A flat, mostly helical patch on a small protein poses a mixed chemical problem. Within a short distance it offers a greasy strip, a pair of arginines with a glutamate beside them, and a polar edge where an aspartate, a histidine and a glutamine sit close together. A binder has to satisfy all three at once. The target here is a UPF0033 domain-containing protein from Emcibacteraceae, and the binder is a 94-residue helical minibinder. Nothing described here has been made or tested in a laboratory: structures and binding effects alike are computed predictions.

Target sequence: MKVNNPADVAGGKSAPLDLDVRGHKCPIPILRLRRCLEGQAAGTYIRITATDPMTQIDIPHFCQQAGHMLIEQTEIGENLYFLIKKTGD

Starting binder sequence: DRERRREFILRRFRRFFEESGFSEEEYEELLRAIGNPEAFLEFFRRLVERVKDDEDKLIELMSLFWQMIKVNDPGPPLAARFYDVMEDAWDAYQ

This is the structural model for those sequences.
């Protein structure tokens, strides 16, 4: 199974769910991400967009603790983008 | 390093307490609670009640709580409990 482009995910859900947490300070982005993931089936992709620089530390930390996969992390201008895959259970 | 981060976070807690009308005795209670997850979670809930009507104060309190959790670096089951408490506080505000 490969994951190259979120829109082209094979064997899983369709395009990633978008979660916009721009303007929010941590921990609010983390809490919203956690809530969003709880509502999804394993294998679902979430694309979260943030502006708080602390998310660059906190989102990877959350994914590690919760056992989800951080697939991509990029910064474009003031926006921070993270692609996360919910792991099974 | 971790100890410097912990001291910095504690100084921010003290300033928050001073600005929010908490007593020095309440700050001493925080210092005693930090080493005990159950006490820390219960103490956090009490602090939330004091500031729940002020969004900026609630977010600052949650940030301080979050920073202290991170420096203590709890394992996954304990971390989930802290996330639950913060989510409950934010949901109750909204």
């Amino acid at each position: 199974m490969k994951v190259n482009n979120p829109a082209d995910v094979a064997g899983g859900k369709s395009a990633p769910l978008d979660l916009d947490v721009r303007g929010h300070k941590c921990p609010i982005p983390i809490l919203r991400l956690r809530r969003c993931l709880e509502g999804q089936a394993a294998g679902t992709y979430i694309r979260i967009t943030a502006t708080d620089p602390m998310t660059q530390i906190d989102i990877p930390h959350f994914c590690q603790q919760a056992g989800h996969m951080l697939i991509e992390q990029t910064e474009i201008g003031e926006n921070l983008y993270f692609l996360i895959k919910k792991t099974g259970d | 390093d971790r100890e410097r981060r912990r001291e910095f976070i504690l100084r921010r807690f003290r300033r928050f307490f001073e600005e929010s009308g908490f007593s020095e005795e309440e700050y001493e209670e925080l210092l005693r609670a930090i080493g005990n997850p159950e006490a820390f979670l219960e103490f956090f809930r009490r602090l939330v009640e004091r500031v729940k009507d002020d969004e900026d104060k609630l977010i600052e309190l949650m940030s301080l709580f979050w920073q202290m959790i991170k420096v203590n670096d709890p394992g996954p089951p304990l971390a989930a409990r802290f996330y639950d408490v913060m989510e409950d506080a934010w949901d109750a505000y909204q």

The starting binder uses two helices. On helix 4, M62 lies against target P27 and I28, W66 covers P27 and hydrogen-bonds to D58, and K70 forms a salt bridge with D58 while resting on H61. On helix 5, Y83 covers R34 and F62 and hydrogen-bonds to Q65, M86 covers P27 and L31, and W90 meets I28. Three acids face the arginines: D84 pairs with R34, D91 with R35, and E87 with both, although D84 and E87 also sit near the target's own acid, E38. This design is the first baseline. Each mutant below is compared with the best design so far.

**A80K/E87R**

With A80K/E87R in place, the binder is predicted to underperform the baseline by a wide margin, so the baseline stands. Before the change, binder E87 rests on target L31 and pairs with R34 and R35, while A80 only grazes R34. The mutant gives no trustworthy placement on the target, so its new contacts cannot be read. A likely reason is charge: both substitutions bring positive side chains towards a positively charged part of the target.

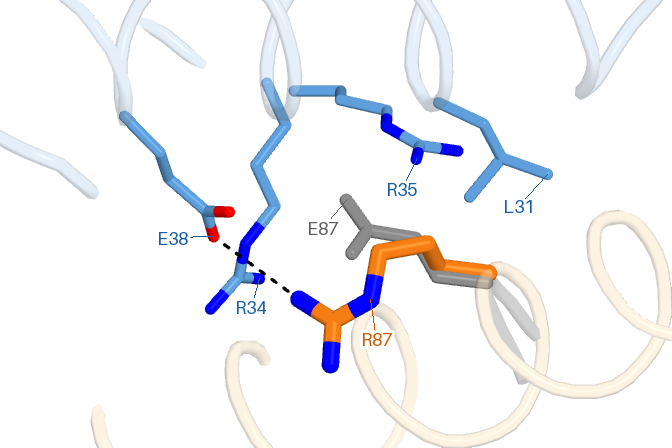
Close-up of E87R, with the old side chain in gray, the new one in orange, and target residues L31, R34, R35 and E38 in blue. The close-ups each come from a single predicted structure, whose polar contacts are dashed; a bond that most other predictions lack is treated as absent in the text.

**W66K/D73L/D91Q**

The W66K/D73L/D91Q variant looks like a far worse binder than the baseline in the predictions, and it is set aside. In the baseline, W66 covers P27 and hydrogen-bonds to D58, D91 pairs with R35, and D73 lies at the margin near Q65. The model finds no dependable pose for the mutant. Losing the D91 charge opposite R35 may contribute, but three substitutions arrive together and their shares cannot be separated.

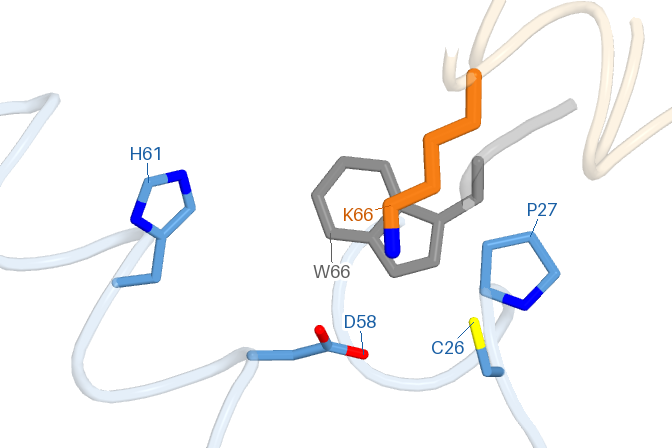
Close-up of W66K, shown with target residues C26, P27, D58 and H61.

**K70A/P74D**

Predicted effect on affinity, K70A/P74D: strongly detrimental. The baseline is kept. K70 had paired with D58 and rested on H61; A70 holds no lasting contact with the target, and neither does D74. W66 also loses its hydrogen bond to D58. New contacts from I59 to I28 and from Y83 to I30 do not make up for this. Alanine is probably too short to cover the D58/H61 edge.

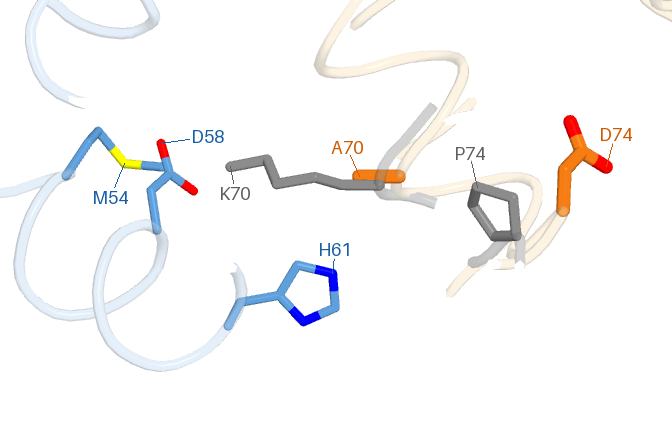
Close-up of K70A and P74D beside target residues M54, D58 and H61.

**W66L/A79L**

The model suggests that W66L/A79L leaves affinity for the target far higher than before, and this mutant becomes the new baseline. L66 merely grazes P27 and D58, giving up the tryptophan's hydrogen bond, while L79 now covers Q65, which A79 hardly reached. Elsewhere I59 gains I28, M62 gains L31 and Y83 gains I30, though Y83 loses its hydrogen bond to Q65. The larger nonpolar side chain at 79 plausibly helps, but the pair cannot be split into separate contributions.

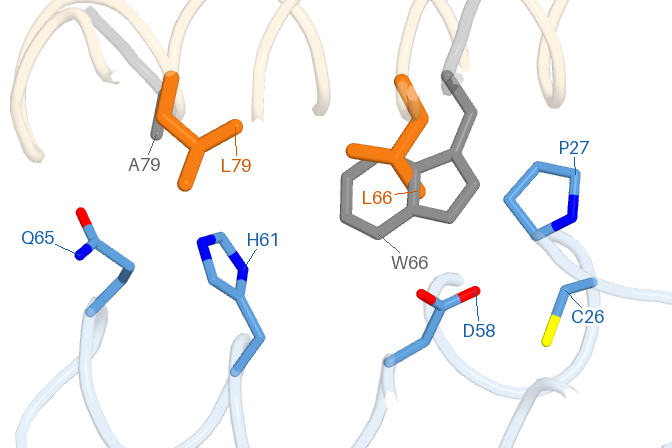
Close-up of W66L and A79L with target residues C26, P27, D58, H61 and Q65.

**I59F/S63D/P76N**

With I59F/S63D/P76N in place, the binder is predicted to fall far below the baseline, which is retained. F59 still covers I28, and N76 remains marginal near Q65, as P76 was. D63 keeps a slight touch on C26 but loses the one on P27. M62 no longer reaches L31 and Y83 no longer covers F62, while W90 gains L31 and R32. One possible cost is placing a charged aspartate beside the nonpolar C26/P27 surface.

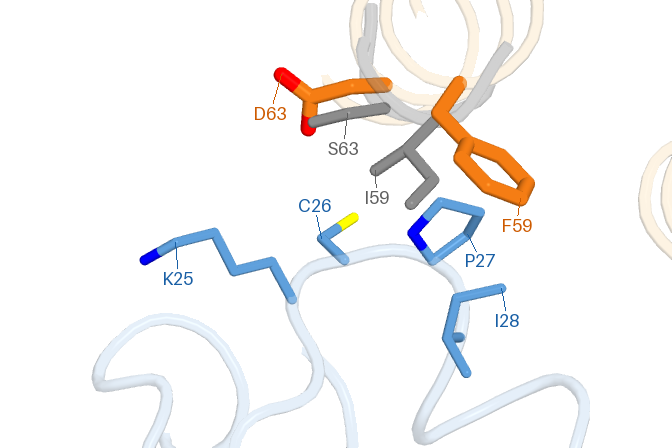
Close-up of I59F and S63D near target residues K25, C26, P27 and I28.

**S63A/L79E/E87R**

The S63A/L79E/E87R variant looks like a far worse binder than the baseline, according to the model, and it is not carried forward. The baseline has S63 at the fringe of C26 and P27, L79 covering Q65, and E87 engaging L31 and both arginines. None of these contacts can be traced in the mutant, whose placement is unreliable. Reversing the charge at 87 would again set positive against positive, a likely but not isolated cause.

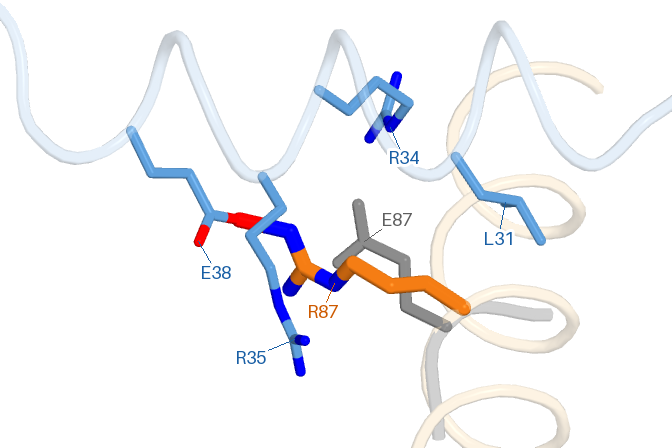
Close-up of E87R in this mutant, with target residues L31, R34, R35 and E38.

**K70M/L79M**

Predicted effect on affinity, K70M/L79M: none expected, or close to it. The baseline is unchanged. M70 gives up the salt bridge with D58 yet still covers D58 and H61; M79 keeps Q65 and adds H61. S63 gains C26 and Q67 gains M54, while Y83 loses L31. Methionine's long, nonpolar side chain seems able to stand in for lysine here, exchanging charge for surface contact.

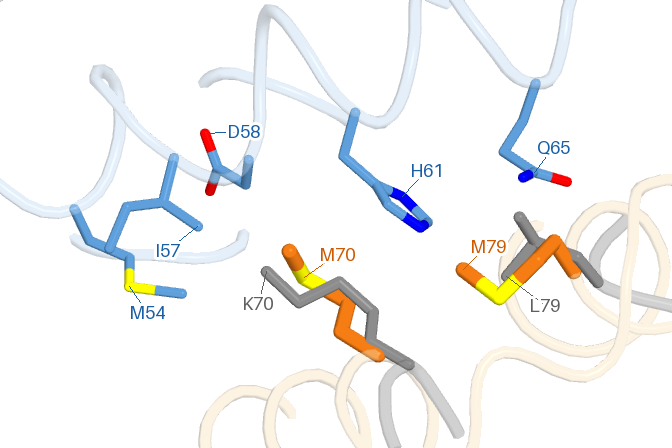
Close-up of K70M and L79M with target residues M54, I57, D58, H61 and Q65.

**L66M/P76I/E87R**

The model suggests that L66M/P76I/E87R leaves affinity for the target far lower than before, and the baseline remains. L66 and P76 make only slight contacts in that design, with P27 and D58 and with Q65 respectively, whereas E87 is a central partner of R34 and R35. The mutant's pose is too uncertain to compare contacts. Arginine at 87 is the most obvious chemical mismatch, though its companions may also matter.

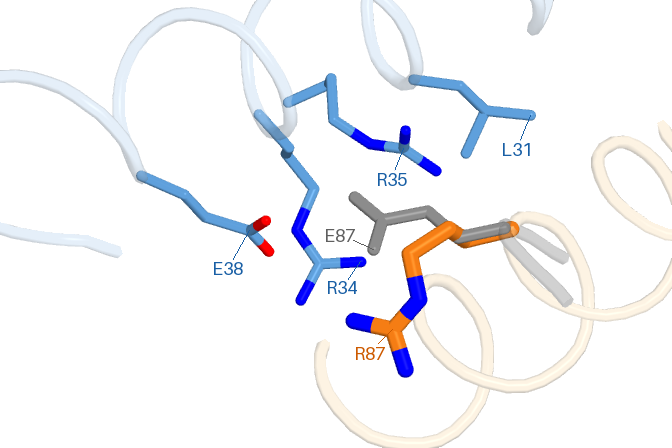
Close-up of E87R alongside target residues L31, R34, R35 and E38.

**L66K/K70M**

With L66K/K70M in place, the binder is predicted to do far worse than the baseline, which is kept. K66 forms a salt bridge with D58 and covers C26, but its touch on P27 is gone. M70 still rests on H61 and no longer pairs with D58. The backbone hydrogen bond from A80 to R34 disappears, as does Y83's contact with F62; W90 gains L31. The salt bridge has in effect moved from 70 to 66, so no net charge pairing is won.

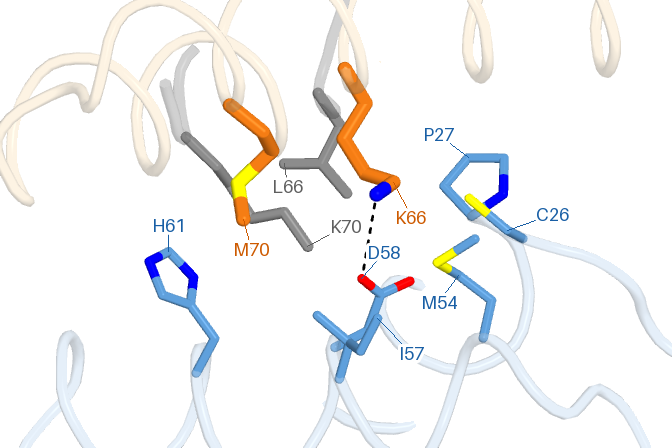
Close-up of L66K and K70M with target residues C26, P27, M54, I57, D58 and H61.

**K70P/L79Q/A80V**

The K70P/L79Q/A80V variant looks like a far worse binder than the baseline on prediction, and it is dropped. P70 loses both D58 and H61, though neighbouring V71 picks up H61. Q79 exchanges its cover of Q65 for a hydrogen bond to H61. V80 only brushes R34, without the backbone hydrogen bond A80 had made, and E87 no longer rests on R34. Proline is short and rigid, which may explain the loss at 70.

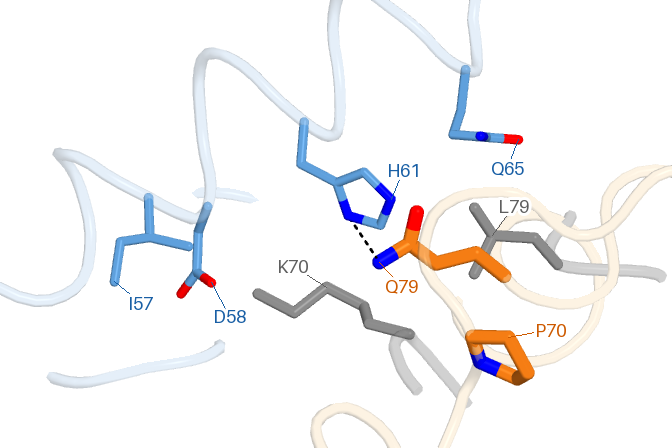
Close-up of L79Q and K70P near target residues I57, D58, H61 and Q65.

**L66F/Y83L/M86F**

Predicted effect on affinity, L66F/Y83L/M86F: detrimental, plainly though not drastically. The baseline stays. F66 gains firm contact with C26, P27 and D58, and L83 keeps all of Y83's partners: I30, L31, R34 and F62. F86 holds L31 but loses P27. Around them, S63 gains C26, while I59 loses I28, M62 loses L31 and E87 loses its packing against R34. Extra contact at 66 evidently does not guarantee a better complex; the contacts do not show which substitution costs most.

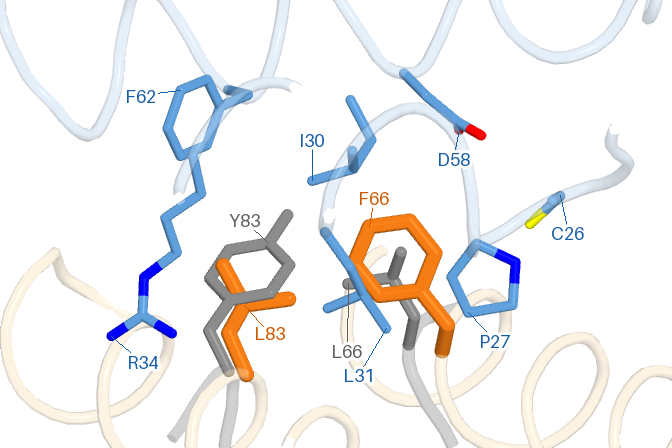
Close-up of Y83L and L66F with target residues C26, P27, I30, L31, R34, D58 and F62.

**D73P/M86L**

The model suggests that D73P/M86L leaves affinity for the target far lower than before, so the baseline is retained. P73 stays marginal near Q65, just as D73 was. L86 covers L31 but no longer P27, and I59 and M62 lose I28 and L31. Leucine's shorter side chain may account for the lost reach to P27, but the size of the drop is not fully explained by these contacts.

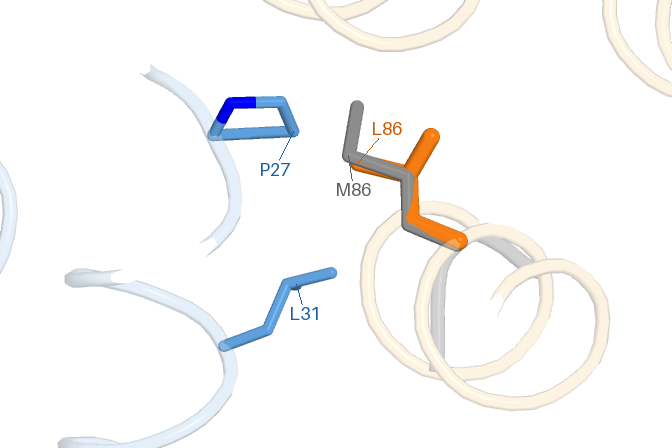
Close-up of M86L beside target residues P27 and L31.

**K70M/A80D/W90Y**

With K70M/A80D/W90Y in place, the binder is predicted to outbind the baseline, a plain improvement, and it becomes the new baseline. M70 replaces the salt bridge to D58 with broad cover of I57, D58 and H61. D80 keeps the backbone hydrogen bond to R34 and adds a side-chain salt bridge to the same residue. Y90 still covers I28. S63 gains C26 and Y83 loses L31. The new negative charge facing R34 is a plausible source of the gain, though the three substitutions are not tested apart.

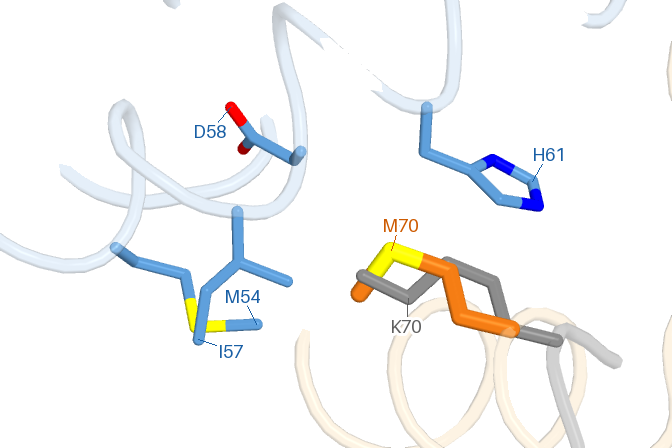
Close-up of K70M with target residues M54, I57, D58 and H61.

**M62E/M86D/Y90F**

The M62E/M86D/Y90F variant looks like a far worse binder than the baseline in the model, and it is rejected. In the baseline, M62 rests on P27, M86 on P27 and L31, and Y90 on I28. The mutant has no reliable pose. Two acids replacing methionines against a nonpolar strip would be expected to hurt; the part played by Y90F is unknown.

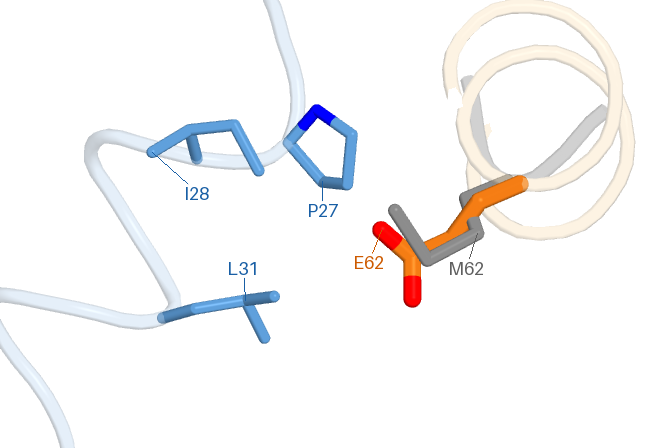
Close-up of M62E, with the variant laid onto the earlier design's pose, near target residues P27, I28 and L31.

**L66F/E87W**

Predicted effect on affinity, L66F/E87W: strongly detrimental. The baseline holds. F66 covers P27 and adds D58, but W87 trades the salt bridges with R34 and R35 for packing against L31, R32 and R35. S63 loses C26, M70 loses I57 and D58, and D84 now lies near the like-charged E38. Tryptophan offers surface but no negative charge to answer the arginines, which probably counts against it.

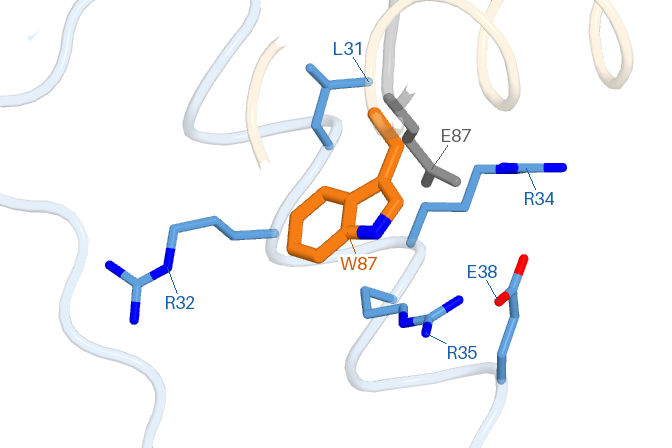
Close-up of E87W with target residues L31, R32, R34, R35 and E38.

**L66V/Y83I/M86L**

The model suggests that L66V/Y83I/M86L leaves affinity for the target far lower than before, and the baseline is kept. There, L66 covers P27, Y83 covers I30, R34 and F62, and M86 covers P27 and L31. No credible pose emerges for the mutant. All three replacements are nonpolar but smaller, so lost surface cover is a reasonable suspicion, not a demonstrated cause.

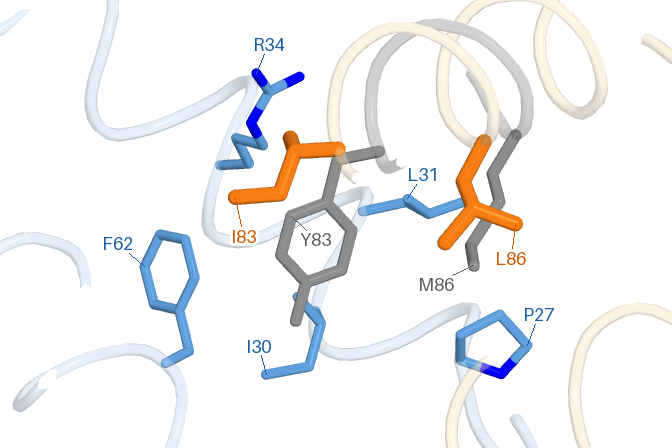
Close-up of Y83I and M86L, with the variant laid onto the earlier design's pose, near target residues P27, I30, L31, R34 and F62.

**G75S/E87Q**

With G75S/E87Q in place, the binder is predicted to underperform the baseline, plainly but not drastically, and the baseline is not replaced. S75 stays marginal near Q65, like G75. Q87 still rests on L31 and R35, and its side chain hydrogen-bonds to R34 and to the backbone of L31. Both salt bridges are gone, however, as is D80's backbone hydrogen bond to R34; Y90 gains L31. Glutamine keeps polarity but not charge, which likely weakens its hold on the arginines.

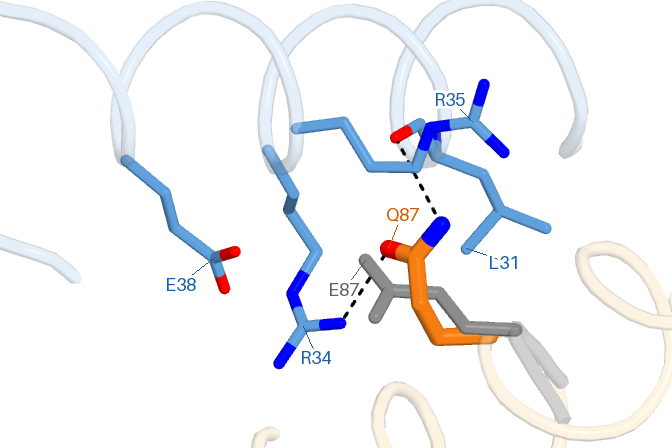
Close-up of E87Q with target residues L31, R34, R35 and E38.

**What this target wants from a binder**

The best design overall is the K70M/A80D/W90Y mutant, which also carries W66L and A79L. It is predicted to bind far better than the starting design.

Final binder sequence: DRERRREFILRRFRRFFEESGFSEEEYEELLRAIGNPEAFLEFFRRLVERVKDDEDKLIELMSLFLQMIMVNDPGPPLLDRFYDVMEDAYDAYQ

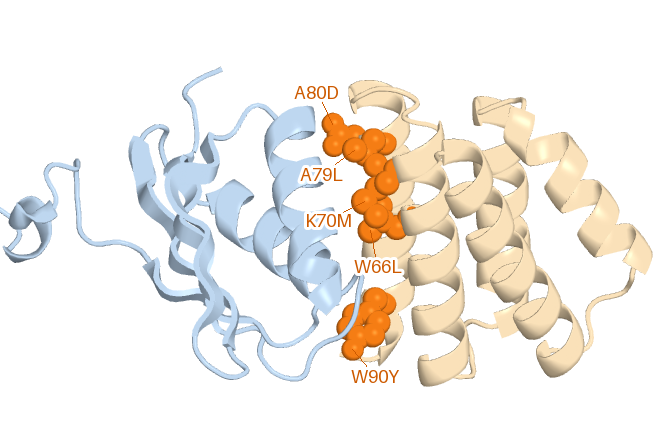
The whole final complex, with the target in pale blue, the binder in pale orange, and the side chains that differ from the start as orange spheres.

The predictions favor negative charge opposite target R34 and R35. Binder E87 is the clearest case: arginine, tryptophan and glutamine there all accompany losses, though always with other substitutions. D84 and D91 supply further acids, and D80 joins them in the final design.

Against P27, I28 and L31, the predictions favor nonpolar side chains. Methionine is the best choice seen at 62 and 86; leucine, phenylalanine and aspartate at 86 all appear in weaker mutants. At 66, leucine belongs to the best design, while lysine, phenylalanine, methionine and valine each appear in losing combinations. Y83 spans I30, R34 and F62 and is best left alone on present evidence, and tyrosine at 90 serves well against I28.

Along the D58/H61/Q65 edge, reach matters more than charge. Position 70 accepts lysine or methionine, but alanine and proline lose the contact. Position 79 suits leucine, with methionine about as good when paired with K70M; glutamate and glutamine appear only in losing mutants.

The main things to avoid are positive charge facing the arginines, acids against the greasy strip, and short side chains where reach is needed. Because most substitutions were tried in groups, these are leanings, not proofs.